# Minibinder variants against SlyX

The starting design is a 94-residue minibinder that lays its first two helices along a helical stretch of the SlyX protein from Desulfovibrionaceae.

Target sequence: MDTGKRLARLEEQLYFQEHAIQELNDALLAQQRQMDAMEHALKIMAEREQKLLDMLADRPENAMPPHYMPERY

Starting design: GLREQIAYNNRRADDLIAKVQEKTALVLDSPNPPAQKRASLERIYAQGQGILRNLEQPVEISEKVDAEIARRSRQQLRKMQRVMRRIAAAIRAA

Computed backbone of the complex, before any changes:
Amino acid sequence: MDTGKRLARLEEQLYFQEHAIQELNDALLAQQRQMDAMEHALKIMAEREQKLLDMLADRPENAMPPHYMPERY
Amino acid sequence: GLREQIAYNNRRADDLIAKVQEKTALVLDSPNPPAQKRASLERIYAQGQGILRNLEQPVEISEKVDAEIARRSRQQLRKMQRVMRRIAAAIRAA
């Protein structure tokens, strides 16, 4: 294989490698942004559930069945 | 660099997976009625689907670049897939 063909082959491989690396970097950045959103969504869910539990515990005429009460006191 | 970003993302992804597992356990251990447990698990499942999609893209791309990077990403993906199967089973049982 002559030197010119070998050089062209290497240049092609470098092009594909650079493209793949850029795609991975872009995907990692998108992953970080999506994880920020997911962390926020999970936090909001937990806060809403805690508010509902607090409201139920504060009712003086709590008519909920006993198994509605948290087992952990 | 790239390796540092992957390590950072892997730590964050593990934290997200752990949070999903924790929330699932709290719902299952609660004394809530079955309908409320099911609704909570379905919301957690929907969030987990987002995490799965987030983990799938780097796996597909990294296979073309580096086998070690791909291996770590696949391990996380498989872990999250197992978590999702457990949530789906819990929804069916609720």

At one end of the interface, binder Leu2, Ile6 and Ile61 cover a hydrophobic patch formed by target Ile21, Leu24 and Leu28. In the middle, binder Asn9 and Asn54 hydrogen-bond to a cluster of target glutamines, and binder Arg12 forms salt bridges with target Asp36 and Glu39. Further along, binder Leu16, Ile51, Gln47 and Arg43 follow a stripe of target Met35, Met38, Leu42 and Met45, and binder Ser40 hydrogen-bonds to target Glu49.

All structures, and all judgments of whether a change strengthens, weakens or maintains binding, are computed rather than measured. Each mutant changes a binder residue in the reference, the best design up to that point, and is compared with it.

## 1. Asn9→Lys

Asn9→Lys is predicted to bind far worse. On helix 1, the asparagine hydrogen-bonds to target Gln31, Gln32 and the backbone of Leu28. The mutant cannot be placed reliably on the target, so its contacts are unknown, but a long, charged lysine probably cannot reproduce the bonds of a short, neutral amide.

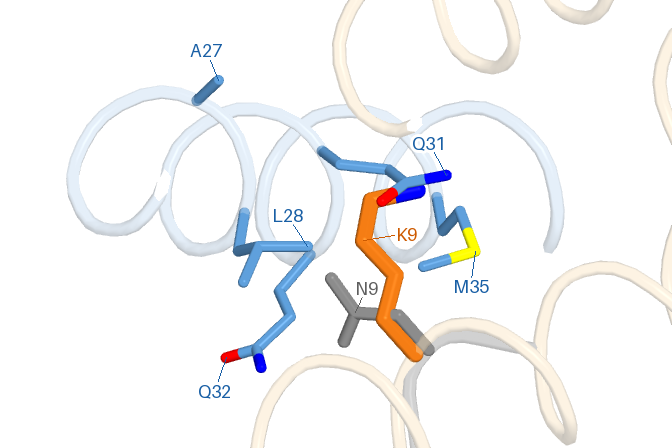
Asn9→Lys laid onto the reference pose near target Leu28, Gln31 and Gln32, with the old side chain gray, the new one orange and target residues blue. Throughout, dashed lines are the polar contacts of just the one model drawn; the discussion ignores those that don't recur across predictions.

## 2. Leu26→Lys

Leu26→Lys is predicted to be harmless but brings no gain, and is not kept. Neither side chain makes a lasting contact with the target from this helix 1 position, which may be why the added charge matters little.

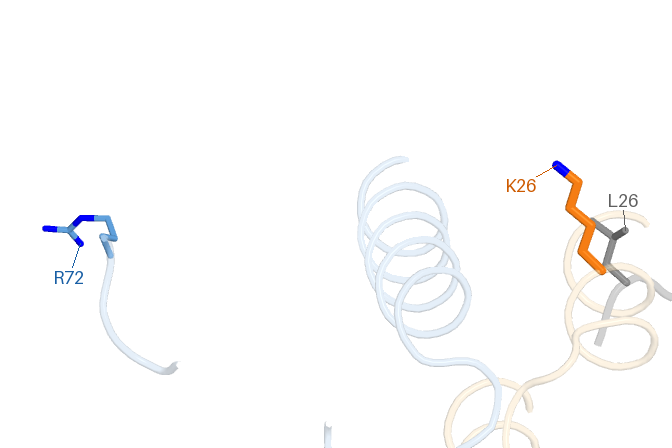
Leu26→Lys, shown with target Arg72.

## 3. Lys23→Leu

Lys23→Leu is a predicted gain and becomes the reference. The lysine on helix 1 only grazes target Ala46, whereas leucine rests against both Met45 and Ala46. Binder Val20 also meets target Leu42, and binder Leu26 and Val27 reach target Glu49, while binder Arg43 leaves Met45. A nonpolar side chain appears to suit this surface and help seat the end of the helix.

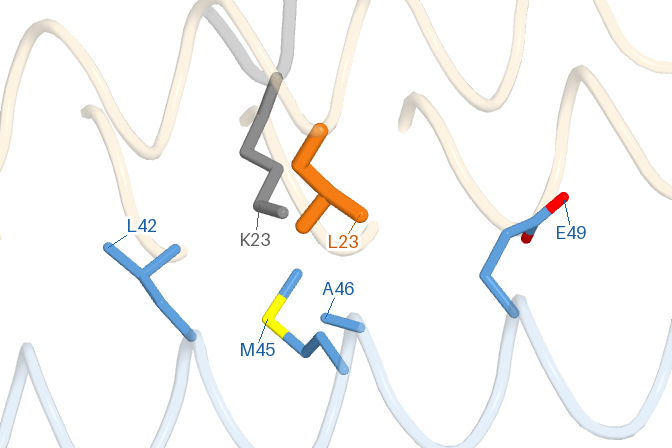
Lys23→Leu beside target Leu42, Met45, Ala46 and Glu49.

## 4. Lys64→Phe

With Lys64→Phe, predicted binding is about the same, and lysine stays. Neither residue engages the target consistently from this part of helix 2, so the aromatic ring seems to find little surface to bury.

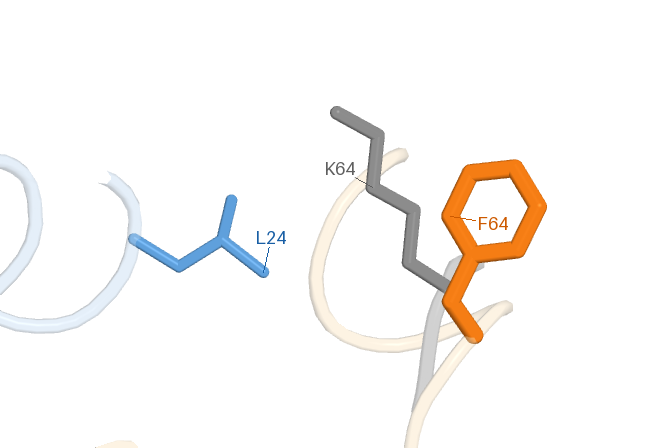
Lys64→Phe, shown with target Leu24.

## 5. Gln5→Arg

Gln5→Arg is level with the reference by the score and is not adopted. On helix 1, arginine keeps the glutamine's contact with target Leu28, adds Leu29 and hydrogen-bonds to Asn25. Elsewhere, binder Arg43 is no longer close to target Arg48. These shifts look favorable, and the contacts do not explain the lack of gain.

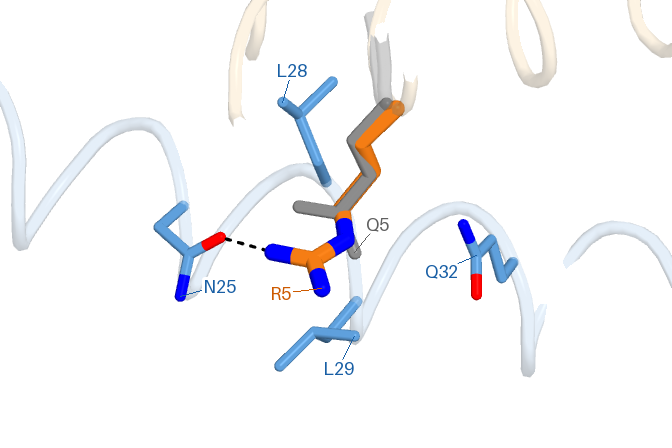
Gln5→Arg near target Asn25, Leu28 and Leu29, with the old binder laid onto the new pose.

## 6. Asn9→Tyr

Asn9→Tyr is a large predicted loss. Tyrosine lies against target Leu28 and Met35, but the hydrogen bonds to Gln31, Gln32 and the Leu28 backbone disappear. Contact from a bulky ring apparently cannot make up for depriving these polar groups of their partner.

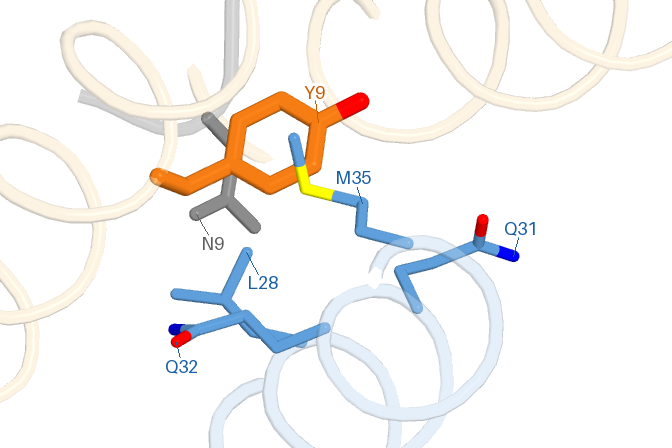
Asn9→Tyr among target Leu28, Gln31, Gln32 and Met35.

## 7. Gln47→Val

Gln47→Val is predicted to be neutral, so glutamine remains. From helix 2, both touch target Leu42 and Met45, and valine adds Met38. Binder Lys19 gains a salt bridge to target Glu39 and binder Leu2 meets target Ile21, but binder Ile44 loses Met45. The hydrophobic stripe seems to accept either side chain here.

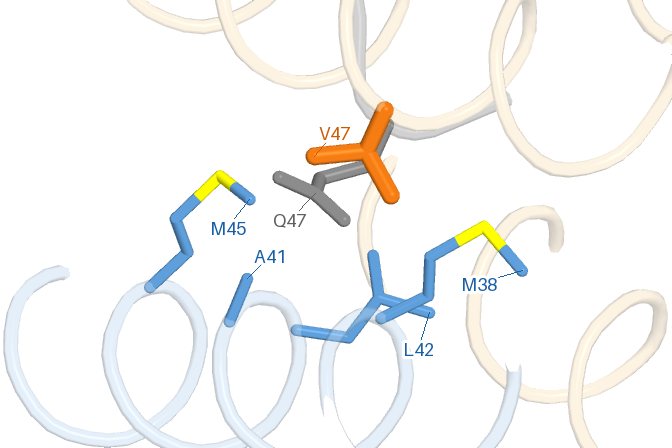
Gln47→Val facing target Met38, Ala41, Leu42 and Met45.

## 8. Arg43→Gly

Arg43→Gly is superior by the score and is carried forward with Leu23. The arginine on helix 2 sits near target Arg48, putting like charges together, while glycine merely brushes target Met45. Relief of repulsion is a plausible cause, although the same pair separates in mutant 5 without a gain. Removing bulk may therefore contribute too.

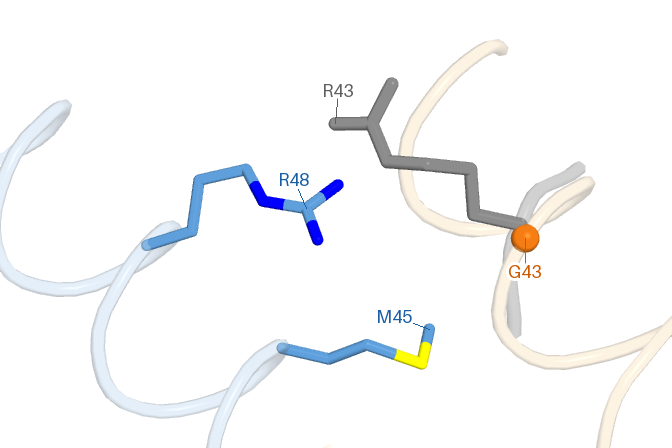
Arg43→Gly near target Met45 and Arg48.

## 9. Leu26→Tyr

Leu26→Tyr leaves predicted binding essentially unchanged and is set aside. In the current reference, Leu26 touches target Glu49 and Leu53. Tyrosine retains both and hydrogen-bonds to target Gln50, while binder Ser30 loses Leu53. A bond at the edge of the interface may offer little over one with water.

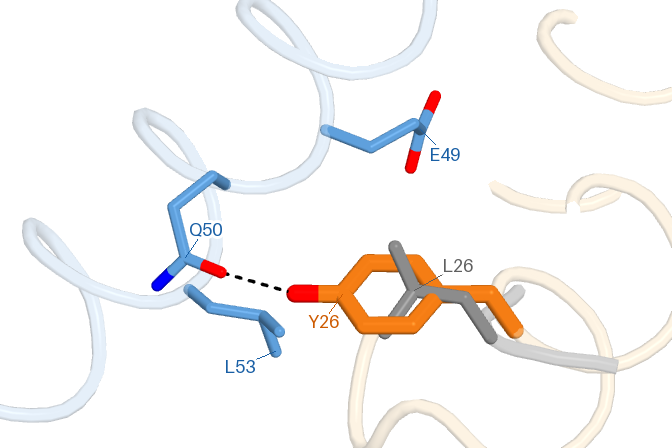
Leu26→Tyr beside target Glu49, Gln50 and Leu53.

## 10. Ile44→Val

Ile44→Val is predicted to be harmless, and the reference stands. Both branched side chains reach target Met45 from helix 2, suggesting that isoleucine's extra carbon is dispensable.

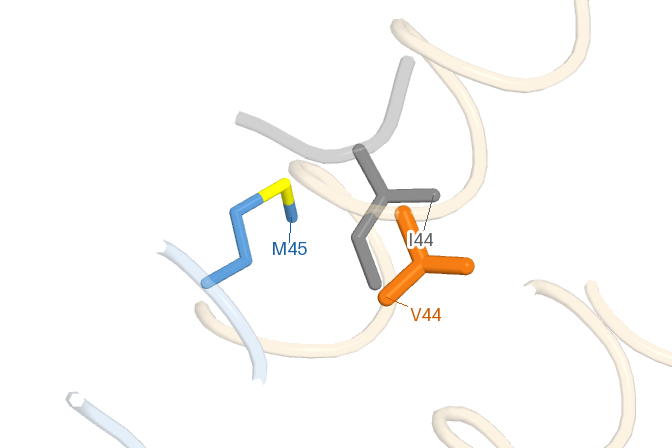
Ile44→Val next to target Met45.

## 11. Asn32→Trp

Asn32→Trp gives neither a predicted gain nor a loss, and is not retained. This loop asparagine hydrogen-bonds to target Glu49 and touches Leu56. Tryptophan does both and adds Leu52 and Leu53. Binder Pro31 also gains Leu56, but binder Ser30 loses Leu53 and binder Ser40 loses its bond to Glu49, so the effects may cancel.

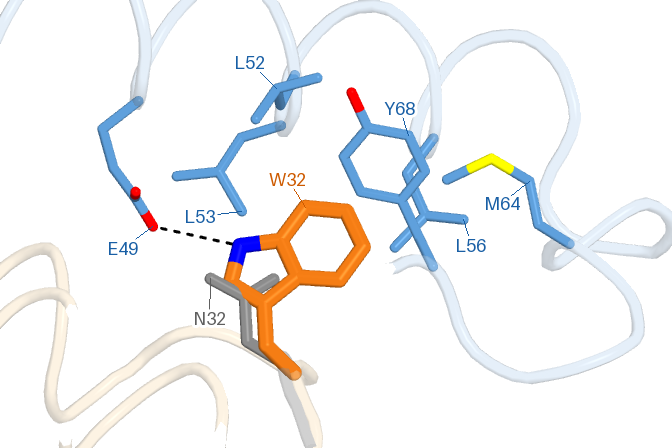
Asn32→Trp near target Glu49, Leu52, Leu53 and Leu56, with the old binder laid onto the new pose.

## 12. Leu23→Gly

Leu23→Gly is predicted to be harmful, so leucine stays. Glycine gives up the contacts with target Met45 and Ala46. New ones from binder Lys19 to target Glu39 and binder Gln47 to target Ala41 do not appear to compensate. Together with mutant 3, this suggests that nonpolar packing matters here, though glycine may also loosen the helix.

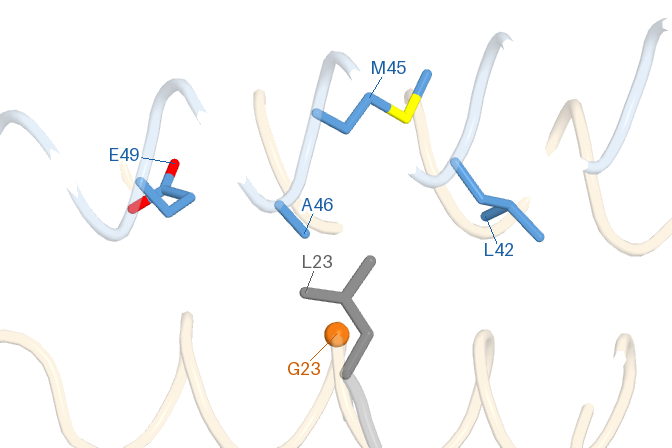
Leu23→Gly opposite target Leu42, Met45, Ala46 and Glu49.

## 13. Gln5→Leu

Gln5→Leu is predicted to bind about as well as the reference and is not kept. Leucine extends the contact with target Leu28 to Leu29. As with arginine, reaching this extra residue seems to be worth little.

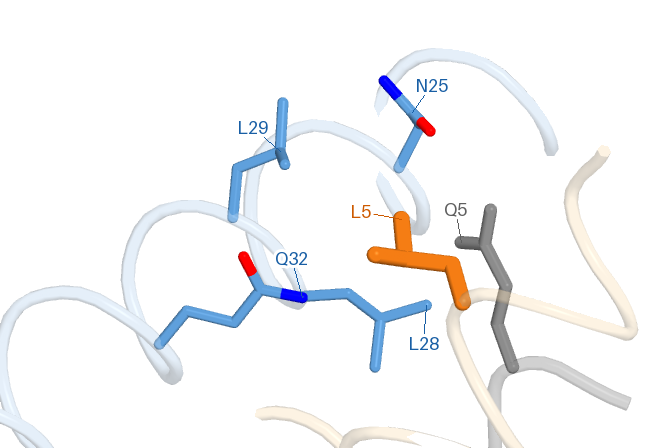
Gln5→Leu near target Asn25, Leu28, Leu29 and Gln32.

## 14. Leu26→His

Leu26→His is roughly equal by the score, leaving the reference in place. Histidine still touches target Glu49, but both it and binder Ser30 lose contact with target Leu53. Given the results for lysine and tyrosine, this position appears broadly tolerant.

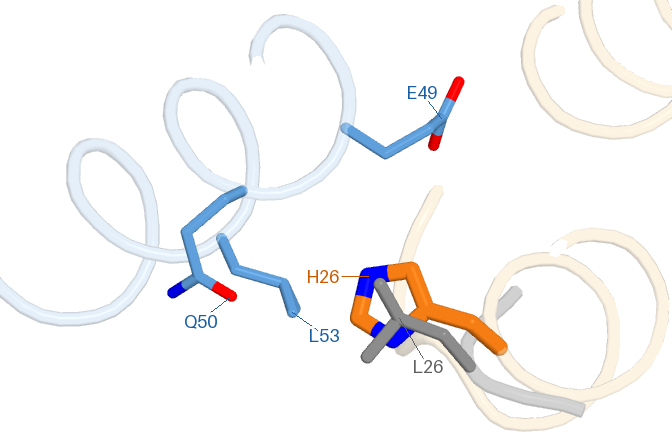
Leu26→His alongside target Glu49, Gln50 and Leu53.

## 15. Pro58→Leu

With Pro58→Leu, predicted binding is stronger, and the change joins Leu23 and Gly43 in the reference. Both residues touch target Gln31. Binder Gln57 now hydrogen-bonds to Gln31, and binder Lys19 and Gln47 meet target Glu39 and Ala41, respectively. Binder Asn9 loses some packing against the target glutamines but keeps its hydrogen bonds, and binder Ser30 leaves target Leu53. Proline lacks the backbone NH that a regular helix needs, so replacing it probably lets helix 2 settle better against the target.

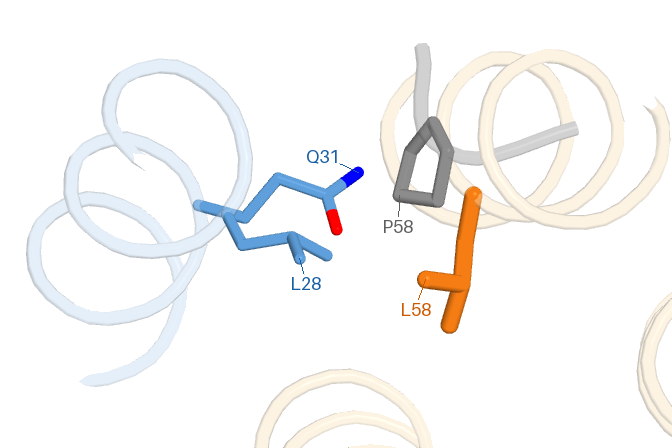
Pro58→Leu near target Leu28 and Gln31.

## 16. Asn32→Val

Asn32→Val is predicted to make little difference and is not adopted. The loop residue trades its hydrogen bond to target Glu49 for nonpolar contact with Leu56. Binder Ser30 picks up a bond to Glu49, which may cover the loss.

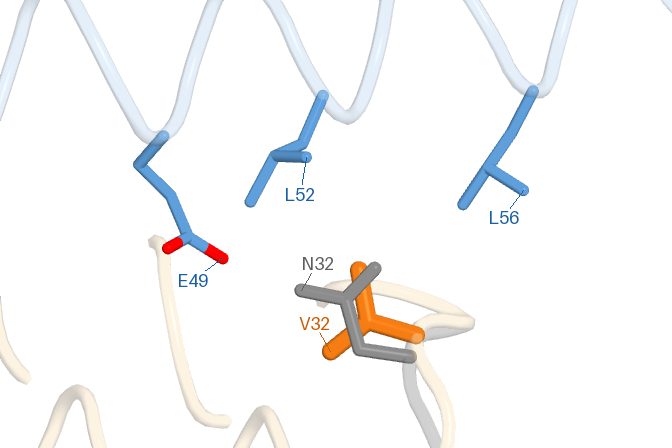
Asn32→Val beside target Glu49, Leu52 and Leu56.

## 17. Ser40→Tyr

Ser40→Tyr is neutral by the score, and serine remains. On helix 2, a hydrogen bond to target Glu49 gives way to packing against that residue, and binder Gln57 loses some contact with target Gln31. Binder Ser30 again bonds to Glu49, suggesting that this glutamate can switch partners at little cost.

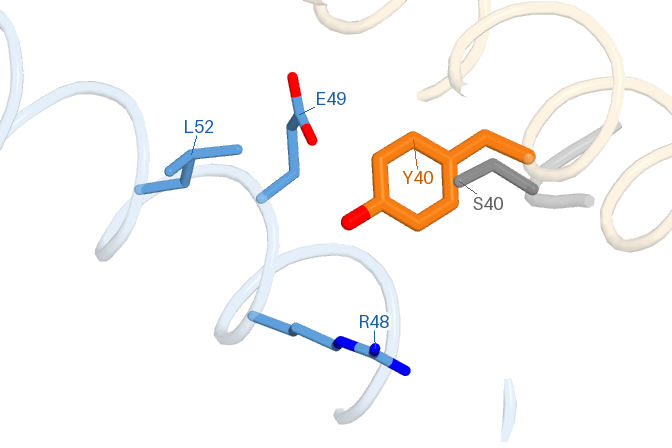
Ser40→Tyr near target Arg48, Glu49 and Leu52.

## 18. Tyr8→Gln

Tyr8→Gln is predicted to be harmless, without displacing the reference. The tyrosine on helix 1 leans on target Gln32, which the glutamine hardly reaches. That ring contact seems to contribute little.

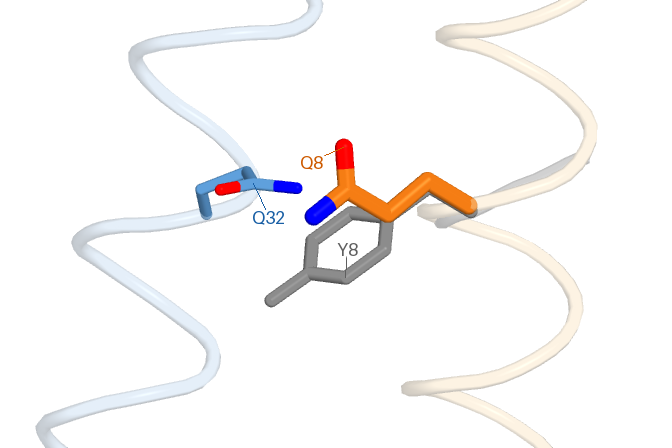
Tyr8→Gln next to target Gln32.

## 19. Asn9→Leu

Asn9→Leu is far inferior by the score. Leucine contacts target Leu28, Gln32 and Met35 but makes none of the asparagine's hydrogen bonds. Binder Asn54 rearranges its bonds to target Gln31, while binder Tyr8 and Leu58 lose Gln32 and Gln31, respectively. Leucine resembles asparagine in shape, so the missing amide, more than bulk, is the likely problem shared with lysine and tyrosine.

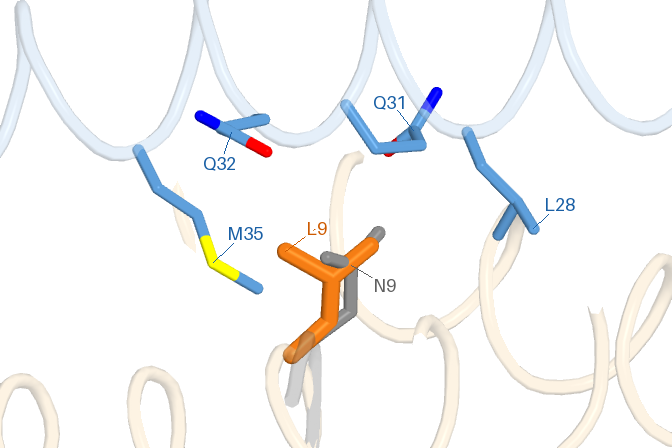
Asn9→Leu among target Leu28, Gln31, Gln32 and Met35.

## The resulting design

The best design carries Lys23→Leu/Arg43→Gly/Pro58→Leu. It is predicted to bind far better than the start, and its interface is modelled with confidence.

Final sequence: GLREQIAYNNRRADDLIAKVQELTALVLDSPNPPAQKRASLEGIYAQGQGILRNLEQLVEISEKVDAEIARRSRQQLRKMQRVMRRIAAAIRAA

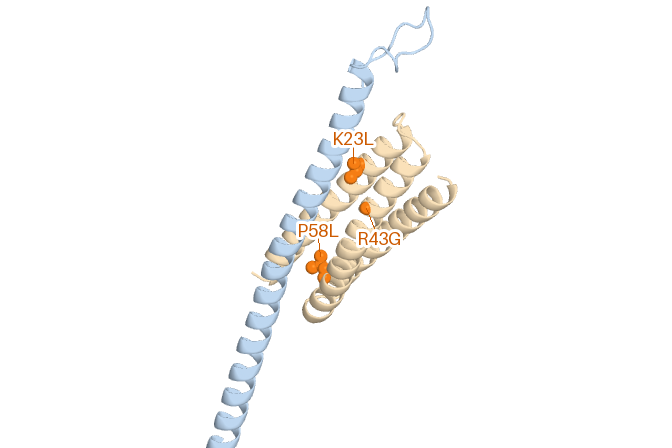
The final complex, with the target pale blue, the binder pale orange and the changes at positions 23, 43 and 58 as orange spheres.

## What SlyX wants from a binder

Most clearly, the predictions favor asparagine at binder position 9, bonded to target Gln31, Gln32 and the Leu28 backbone. They also favor a nonpolar side chain such as leucine at 23, against target Met45 and Ala46, and a helix-forming residue such as leucine at 58. At 43, near target Arg48, glycine is preferred to arginine, though no other replacement is compared.

The modelled interface also rests on the binder's hydrophobic Leu2, Ile6, Leu16, Val20, Ile51 and Ile61, on positively charged Arg12 and Lys19 facing the target's acidic Asp36 and Glu39 patch, and on the amides of binder Asn54 and Gln57. These positions are not varied, so their roles are inferred from contacts alone.

Binder positions 5, 8, 26, 32, 40, 44, 47 and 64 tolerate the changes tried, and extra contacts there bring no predicted gain. The predictions argue against trading Asn9's hydrogen bonds for packing, stripping the side chain at 23, placing a bulky positive residue beside target Arg48, or interrupting helix 2 with proline at 58.